Editing a minibinder against bacterial phosphoglycerate mutase

This site on bacterial phosphoglycerate mutase mixes nonpolar side chains with charged groups and exposed backbone. A binder has to cover the greasy parts while replacing the hydrogen bonds that polar groups lose when water is pushed aside. All structures here, and all verdicts on whether an edit helps binding, are computed rather than measured.

Target sequence: MKLIIVRHGETDWNQQDKVMGQLDSLLTPKGIEQAQAIANRLRRLSFTTLYSSDLGRAVQTANIIAEICGKNVIFDSELREWNMGIFQGFTFSEMDEKFPKERQDHKQMRYEYVIPAGESLRQCRDRGYRALNRIAERHLDETVVVVTHGFVLMNFSEMVFNLPPGNGWRFKLHHASFCCFEYVNGCWSLVVWNDTSHLETMDILTANLNS

Starting binder, 94 residues: MKEFTEEEKQERYTDGLEVVLEGVQELHRAEYFAALAGEPEEELEKKLKKIAKKYIERLLKEYPDLEEGDKIPFIAMLLGDEEEAKKTYEELKK

Here is the predicted structure of the unmutated complex.
């Protein structure tokens, strides 16, 4: 089966460098254009099913795709962004000022640090991988589209590329870019990473890495 | 003469993967614009083979130190076929 994964369009908090996590902000006008651009690209493809995170920015993106492609959306909370707990709603500078100890603990432990009121990046990776494996197993001979978030997609790519945690961010991931993976006999492989061709013709590229 | 530490080996692997991902992106960009333009499939195939060859040669020239077990999957990503990747690697290492 083939899995097309789409990062939601740009949001207001992406522009403000505020971490969203499982909080939410609205798509910007550019974010709406990005969602329309990926939807028009996907309309030319044969895919059977559309899944999405149930966070509002993913819902907005998925609904635009659903309307243009003539699909219904299946929502899955395991596709939600990294729950960044007490850090959510702040810039990194604001986090350093407000939560200096927790920020230092996070910088030291990184992948394994469970953010207060949140989860570790490992916990996010494991649930996202579980959800994507479950989707793949349900659709073995199909092409499926999933709308999700930056950390979920980056964590998944690190597992597929056999990279240590934190190396996936070396590879750019734009809002509403085209990523495609193939699942065969329980194994994932890359088909395409971060293809922005549909966005470049409209000059709407954004890649802010704050959720 | 230079031995790579485990960290340097990981960085070399990641650098080689970056070359491959650049190539994969160029291949899919070519497919996208060919579809929009209605380009004949035979002409597209020739273009894709040239792009893939360019990146395979760059990978092998710049990262000769990578293990065979890493190089072959990287070439397979550019060619879309593991058996073709093995054959191409054997031909080019001669």
């Amino acid at each position: 089966m083939k899995l097309i994964i789409v990062r939601h369009g740009e949001t207001d908090w992406n522009q403000q460098d505020k971490v969203m996590g499982q909080l939410d902000s609205l798509l910007t006008p550019k974010g709406i254009e990005q969602a329309q651009a990926i939807a028009n690209r996907l309309r030319r493809l044969s895919f059977t099913t559309l899944y999405s995170s149930d966070l509002g920015r993913a819902v907005q993106t998925a609904n635009i795709i659903a309307e243009i492609c003539g699909k219904n959306v299946i929502f899955d909370s395991e596709l939600r962004e990294w729950n960044m707990g007490i850090f959510q709603g702040f810039t990194f500078s604001e986090m350093d000022e407000k939560f200096p100890k927790e920020r230092q603990d996070h910088k030291q432990m990184r992948y394994e640090y469970v953010i207060p009121a949140g989860e570790s990046l490992r916990q996010c990776r494991d649930r996202g991988y579980r959800a994507l494996n479950r989707i793949a197993e349900r659709h073995l001979d199909e092409t499926v589209v999933v709308v999700t978030h930056g950390f979920v997609l980056m964590n998944f790519s690190e597992m597929v590329f056999n990279l240590p945690p934190g190396n996936g961010w070396r590879f750019k991931l734009h809002h509403a870019s085209f990523c495609c993976f193939e699942y065969v006999n329980g194994c994932w492989s890359l088909v395409v990473w971060n293809d922005t061709s549909h966005l470049e013709t409209m000059d709407i590229l954004t890649a802010n890495l704050n959720s | 003469m230079k031995e790579f530490t485990e960290e340097e080996k990981q960085e070399r692997y990641t650098d080689g993967l970056e070359v491959v991902l650049e190539g994969v992106q160029e291949l899919h960009r070519a497919e996208y614009f060919a579809a929009l333009a209605g380009e004949p499939e035979e002409e597209l195939e020739k273009k894709l083979k040239k792009i893939a060859k360019k990146y395979i040669e760059r990978l092998l020239k710049e990262y000769p130190d990578l293990e065979e077990g890493d190089k072959i999957p990287f070439i397979a990503m550019l060619l879309g076929d593991e058996e073709e990747a093995k054959k191409t690697y054997e031909e080019l290492k001669k």

The binder meets the target mainly through helix 1, with M77 of helix 3 resting on target L190. This sequence is the first working design.

If the binder is given V24W, H28L and R29T, it is predicted to bind the target far worse. Beforehand, binder V24 and H28 lie against target V192, H28 hydrogen-bonds to the backbone of target V191, and binder R29 forms a salt bridge with target E200. The mutant cannot be placed reliably on the target. Tryptophan adds bulk, leucine cannot make the hydrogen bond and threonine has no charge, so any of the three could be responsible. The edits are dropped.

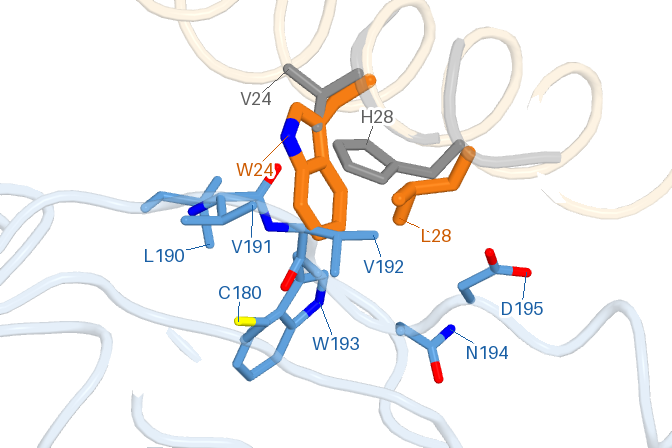
V24W and H28L, laid onto the earlier pose near target V191 and V192, with old side chains gray, new ones orange and target residues blue. These views use one predicted model apiece and draw its polar contacts as dashes; the discussion ignores those that don't recur across predictions.

A52V and D81Q together are predicted to make a tighter binder than the working design. Neither position 52 in helix 2 nor position 81 in helix 3 holds a steady contact with the target, before or after. Elsewhere, binder L21 gains contact with target W193. A small shift in helix packing is a possible cause, though neither edit can be credited alone. Both are carried forward.

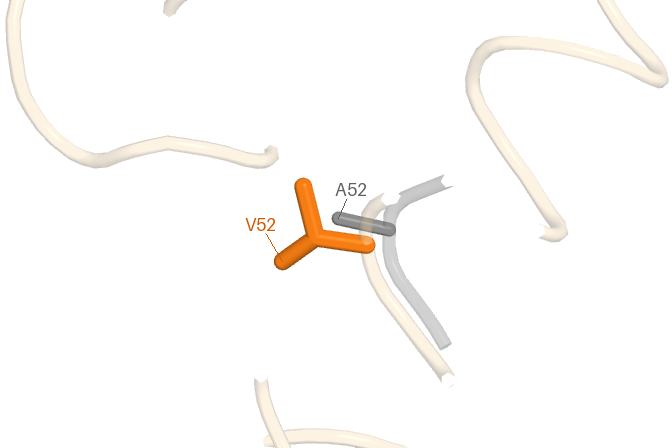
A52V, with no target residue near enough to draw.

In the L17F, Q25S and H28N mutant, predicted recognition of the target is poorer. Binder L17 nestles among target F161, L163 and F171, whereas phenylalanine touches only the two aromatics. Binder Q25 hydrogen-bonds to the backbone of target W193 and N194, and the shorter serine makes no lasting contact. Asparagine at 28 stays against target V192 but loses the bond to V191, and binder V24 also comes away from V192. The lost backbone bonds are a plausible cause. The working design stands.

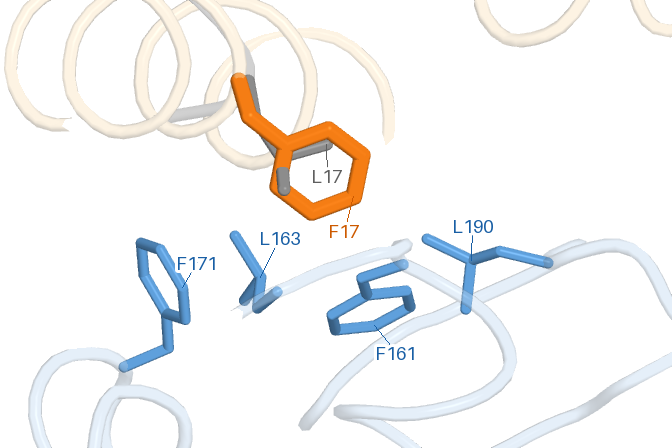
L17F beside target F161, L163, F171 and L190.

Given Y13N, T14S and D15M, the binder is expected to bind far worse. Early in helix 1, Y13 hydrogen-bonds to the backbone of target F161 and leans on L163. Binder T14 sits against target R170 and F171, and binder D15 pairs with the charge of R170. No dependable binding mode emerges for the mutant, perhaps because it gives up reach, nonpolar surface and a negative charge at once. It is set aside.

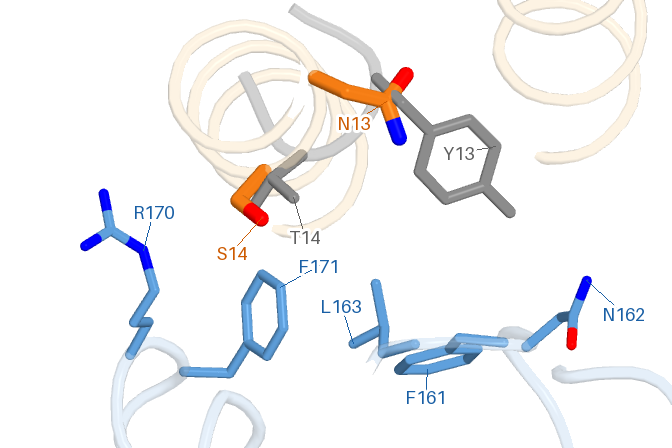
T14S and Y13N near target F161, L163, R170 and F171.

L36F makes the binder looser than the working design, by prediction. Leucine and phenylalanine at this far end of helix 1 both only graze target R44. Binder V24 loses its contact with target V192, but the contacts at position 36 itself do not explain the decline. Leucine stays.

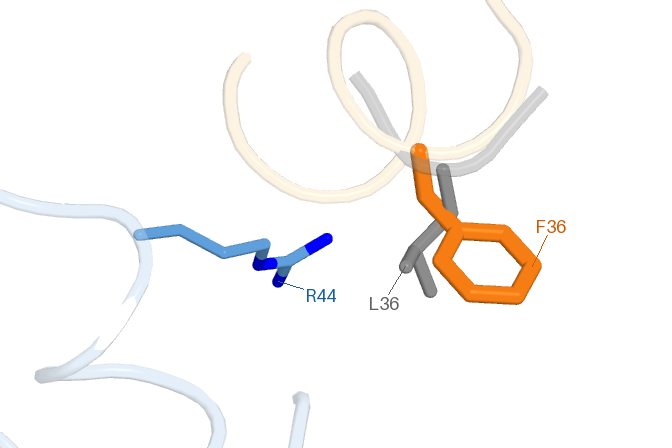
L36F next to target R44.

In the R29Q, Y32E and L36Y mutant, computed recognition is far poorer. The working design has R29 paired with target E200, Y32 lying across target R41, S197 and H198, and L36 brushing target R44. The mutant's position on the target is uncertain. Removing a positive charge and replacing a broad ring with a carboxylate may suit the surface around E200 badly, although the effects cannot be separated. None of the edits is kept.

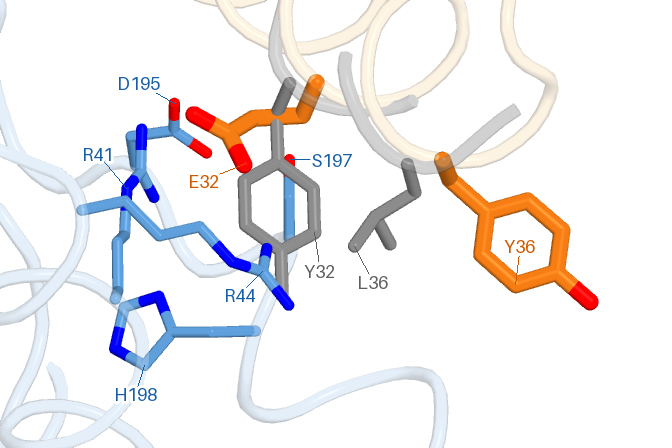
Y32E and L36Y, overlaid on the earlier pose near target R41, R44, S197 and H198.

If the binder receives Q25F alone, it is predicted to bind far worse. The glutamine, midway along helix 1, hydrogen-bonds to the backbone of target W193 and N194, and with phenylalanine there is no convincing complex. A bulky ring with no donor or acceptor probably crowds this spot or leaves backbone groups without a partner. Glutamine is retained.

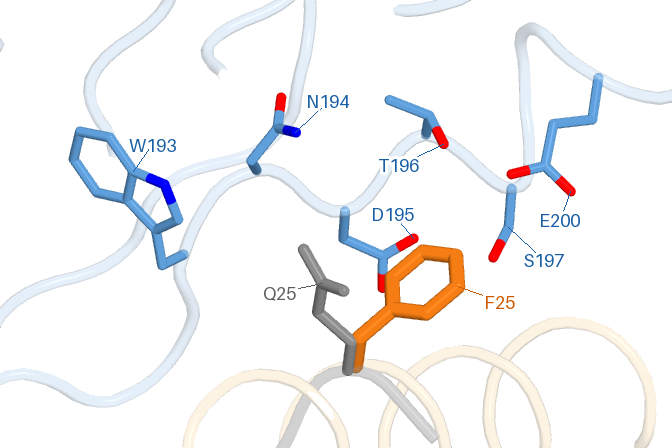
Q25F beside target W193, N194, D195 and S197.

D15E is expected to make the binder tighter than the working design. The aspartate in helix 1 forms a salt bridge with target R170, while the glutamate has only glancing contact with it. The contacts therefore do not account for the gain. Glutamate keeps the negative charge and generally favors a helix more than aspartate does, so it may steady helix 1. The edit joins A52V and D81Q in the working design.

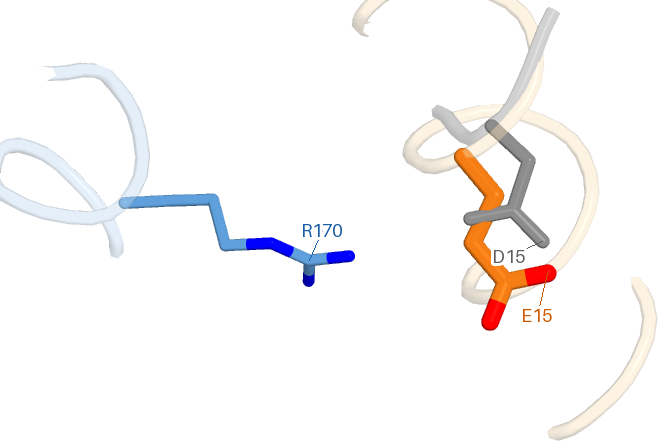
D15E next to target R170.

In the Y63N mutant, modelled recognition of the target is far poorer. Position 63 lies in a binder loop, where neither residue keeps contact with the target, yet binder L21 loses its contact with target W193. The tyrosine may support the fold that positions helix 1, but that is an inference. The edit is discarded.

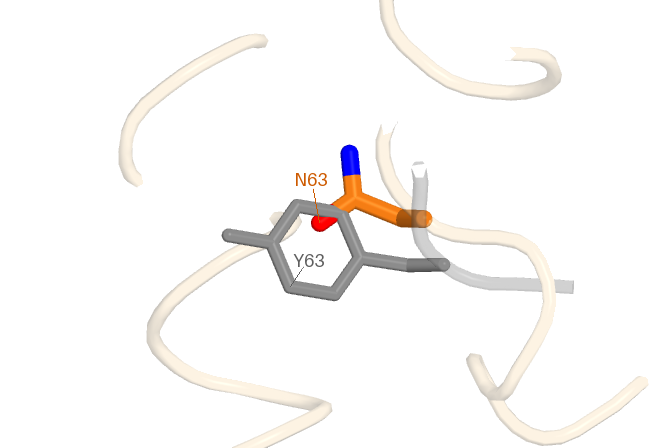
Y63N, with no target residue within drawing distance.

With Q10F, Y13E and L36K, the binder is predicted to bind far worse. Before the edits, binder Q10 rests on target P164, Y13 engages target L163 and the F161 backbone, and L36 skims target R44. Afterward, no trustworthy pose is found. Both mutants that replace Y13 fare badly, which suggests that its ring and hydroxyl matter, but each carries other edits. The working design is unchanged.

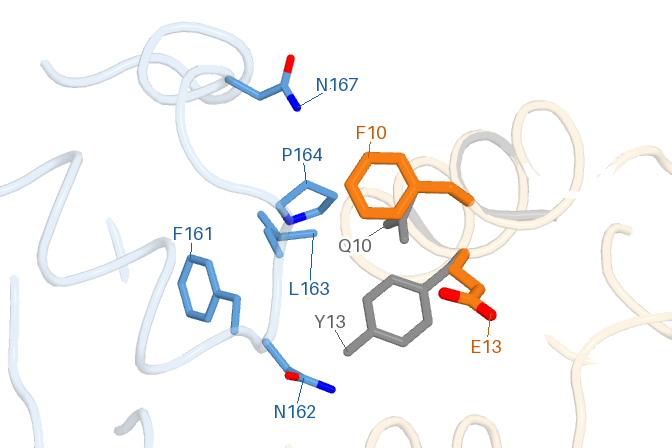
Q10F and Y13E, placed on the earlier pose near target F161, L163 and P164.

H28I is computed to make a far looser binder than the working design. Histidine both touches target V192 and hydrogen-bonds to the V191 backbone, and the isoleucine mutant finds no reliable placement. Its side chain is greasy enough for a valine neighbor but cannot form that bond, and its branching may also fit the helix poorly. This single edit shows that position 28 matters in its own right, and histidine stays.

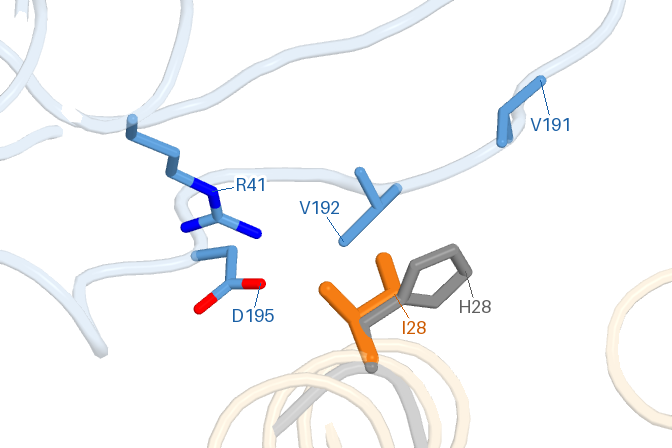
H28I, laid onto the earlier pose among target R41, V191, V192 and D195.

In the R29S, Y32F and L36A mutant, predicted recognition is far poorer. Serine cannot reproduce the salt bridge to target E200, phenylalanine removes the hydroxyl from the ring that covers target R41, S197 and H198, and alanine shortens a side chain that hardly reaches target R44. The resulting complex is too uncertain to read contacts from. Every mutant lacking binder R29 has done badly, though none tests that loss alone. These edits are dropped.

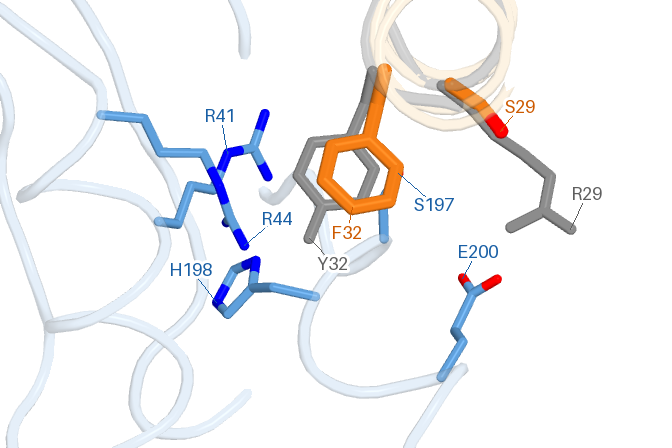
Y32F and R29S, overlaid on the earlier pose near target R41, S197, H198 and E200.

If the binder is given E31A, G80W and K93R, it is expected to bind better. None of the old residues has a steady target contact, and neither does A31 in helix 1. W80 in helix 3 just brushes target L190, and R93 in the binder's tail just brushes target R44. The clearer changes are elsewhere: binder Q81 now hydrogen-bonds to the backbone of target V191, binder E84 rests on that valine, and binder Q25 settles against target W193. Meanwhile, binder T14 parts from target F171, and binder V24 from target V192. Helix 3 may be seated more closely, though no single edit can take the credit. All three enter the working design.

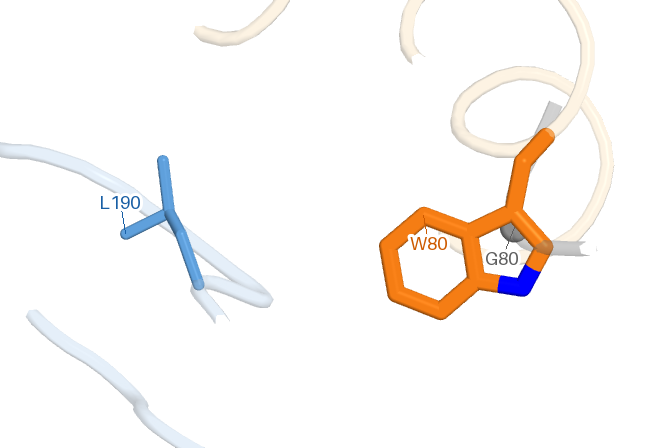
G80W next to target L190.

H28M is predicted to make the binder far looser than this working design. Methionine preserves the contact with target V192 but loses the hydrogen bond to the V191 backbone, and binder Q25 no longer lies against target W193. Since methionine is unbranched and comfortable in a helix, the missing bond is the simplest explanation, and it also fits the leucine, asparagine and isoleucine mutants. Histidine is kept.

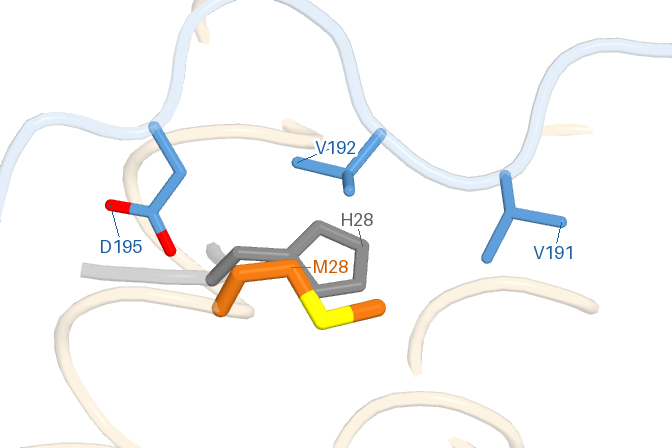
H28M beside target V191, V192 and D195.

In the W80H, Q81D and R93K mutant, computed recognition is far poorer. The edits replace the side chains that lightly touch target L190 and R44, along with the glutamine bonded to the target V191 backbone, and no credible bound arrangement results. Aspartate is shorter than glutamine and its side chain cannot donate a hydrogen bond, which may contribute. However, the starting binder docks with both D81 and K93, so H80 or the combination could be at fault. The edits are not adopted.

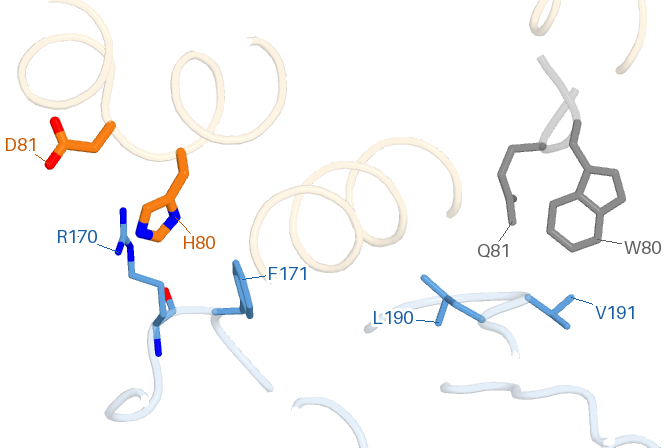
Q81D and W80H, placed on the earlier pose near target R170, F171, L190 and V191.

The best design overall carries D15E, E31A, A52V, G80W, D81Q and K93R, and is predicted to bind far better than the start, with a confidently modelled interface.

Final sequence: MKEFTEEEKQERYTEGLEVVLEGVQELHRAAYFAALAGEPEEELEKKLKKIVKKYIERLLKEYPDLEEGDKIPFIAMLLWQEEEAKKTYEELRK

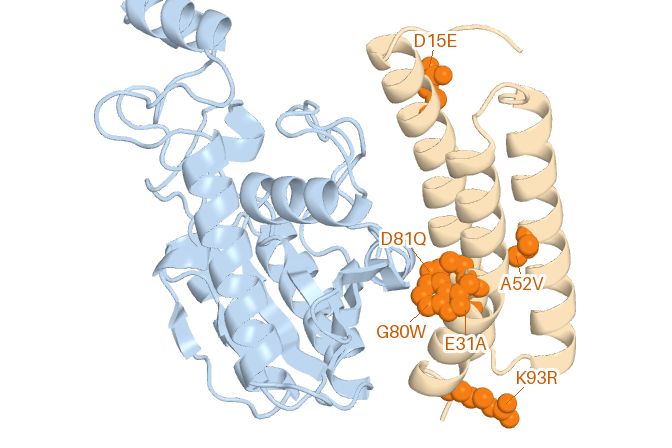
The whole final complex, with the target pale blue, the binder pale orange and side chains that differ from the start as orange spheres.

For this target, the predictions favor a helix with polar side chains at its center that can reach the target's backbone: H28 for target V191 and Q25 for target N194. Single edits support both. On one side, the favored binder covers target F161, L163, F171 and W193 with Y13, L17 and L21, and offers the acidic E11 and E18 to target R170, with glutamate preferred over aspartate at 15. On the other, it pairs a positive R29 with target E200 and lays the aromatic Y32 and F33 around target S197. Evidence for Y13, L17, R29 and Y32 comes from grouped edits, while E11, E18, L21 and F33 are supported only by their contacts.

The predictions also favor a second line of contact from helix 3, with M77 on target L190, Q81 and E84 at target V191, and L92 at target R44. They disfavor nonpolar replacements at binder positions 25 and 28, phenylalanine at 36, and asparagine in place of Y63, even though that tyrosine makes no steady contact with the target.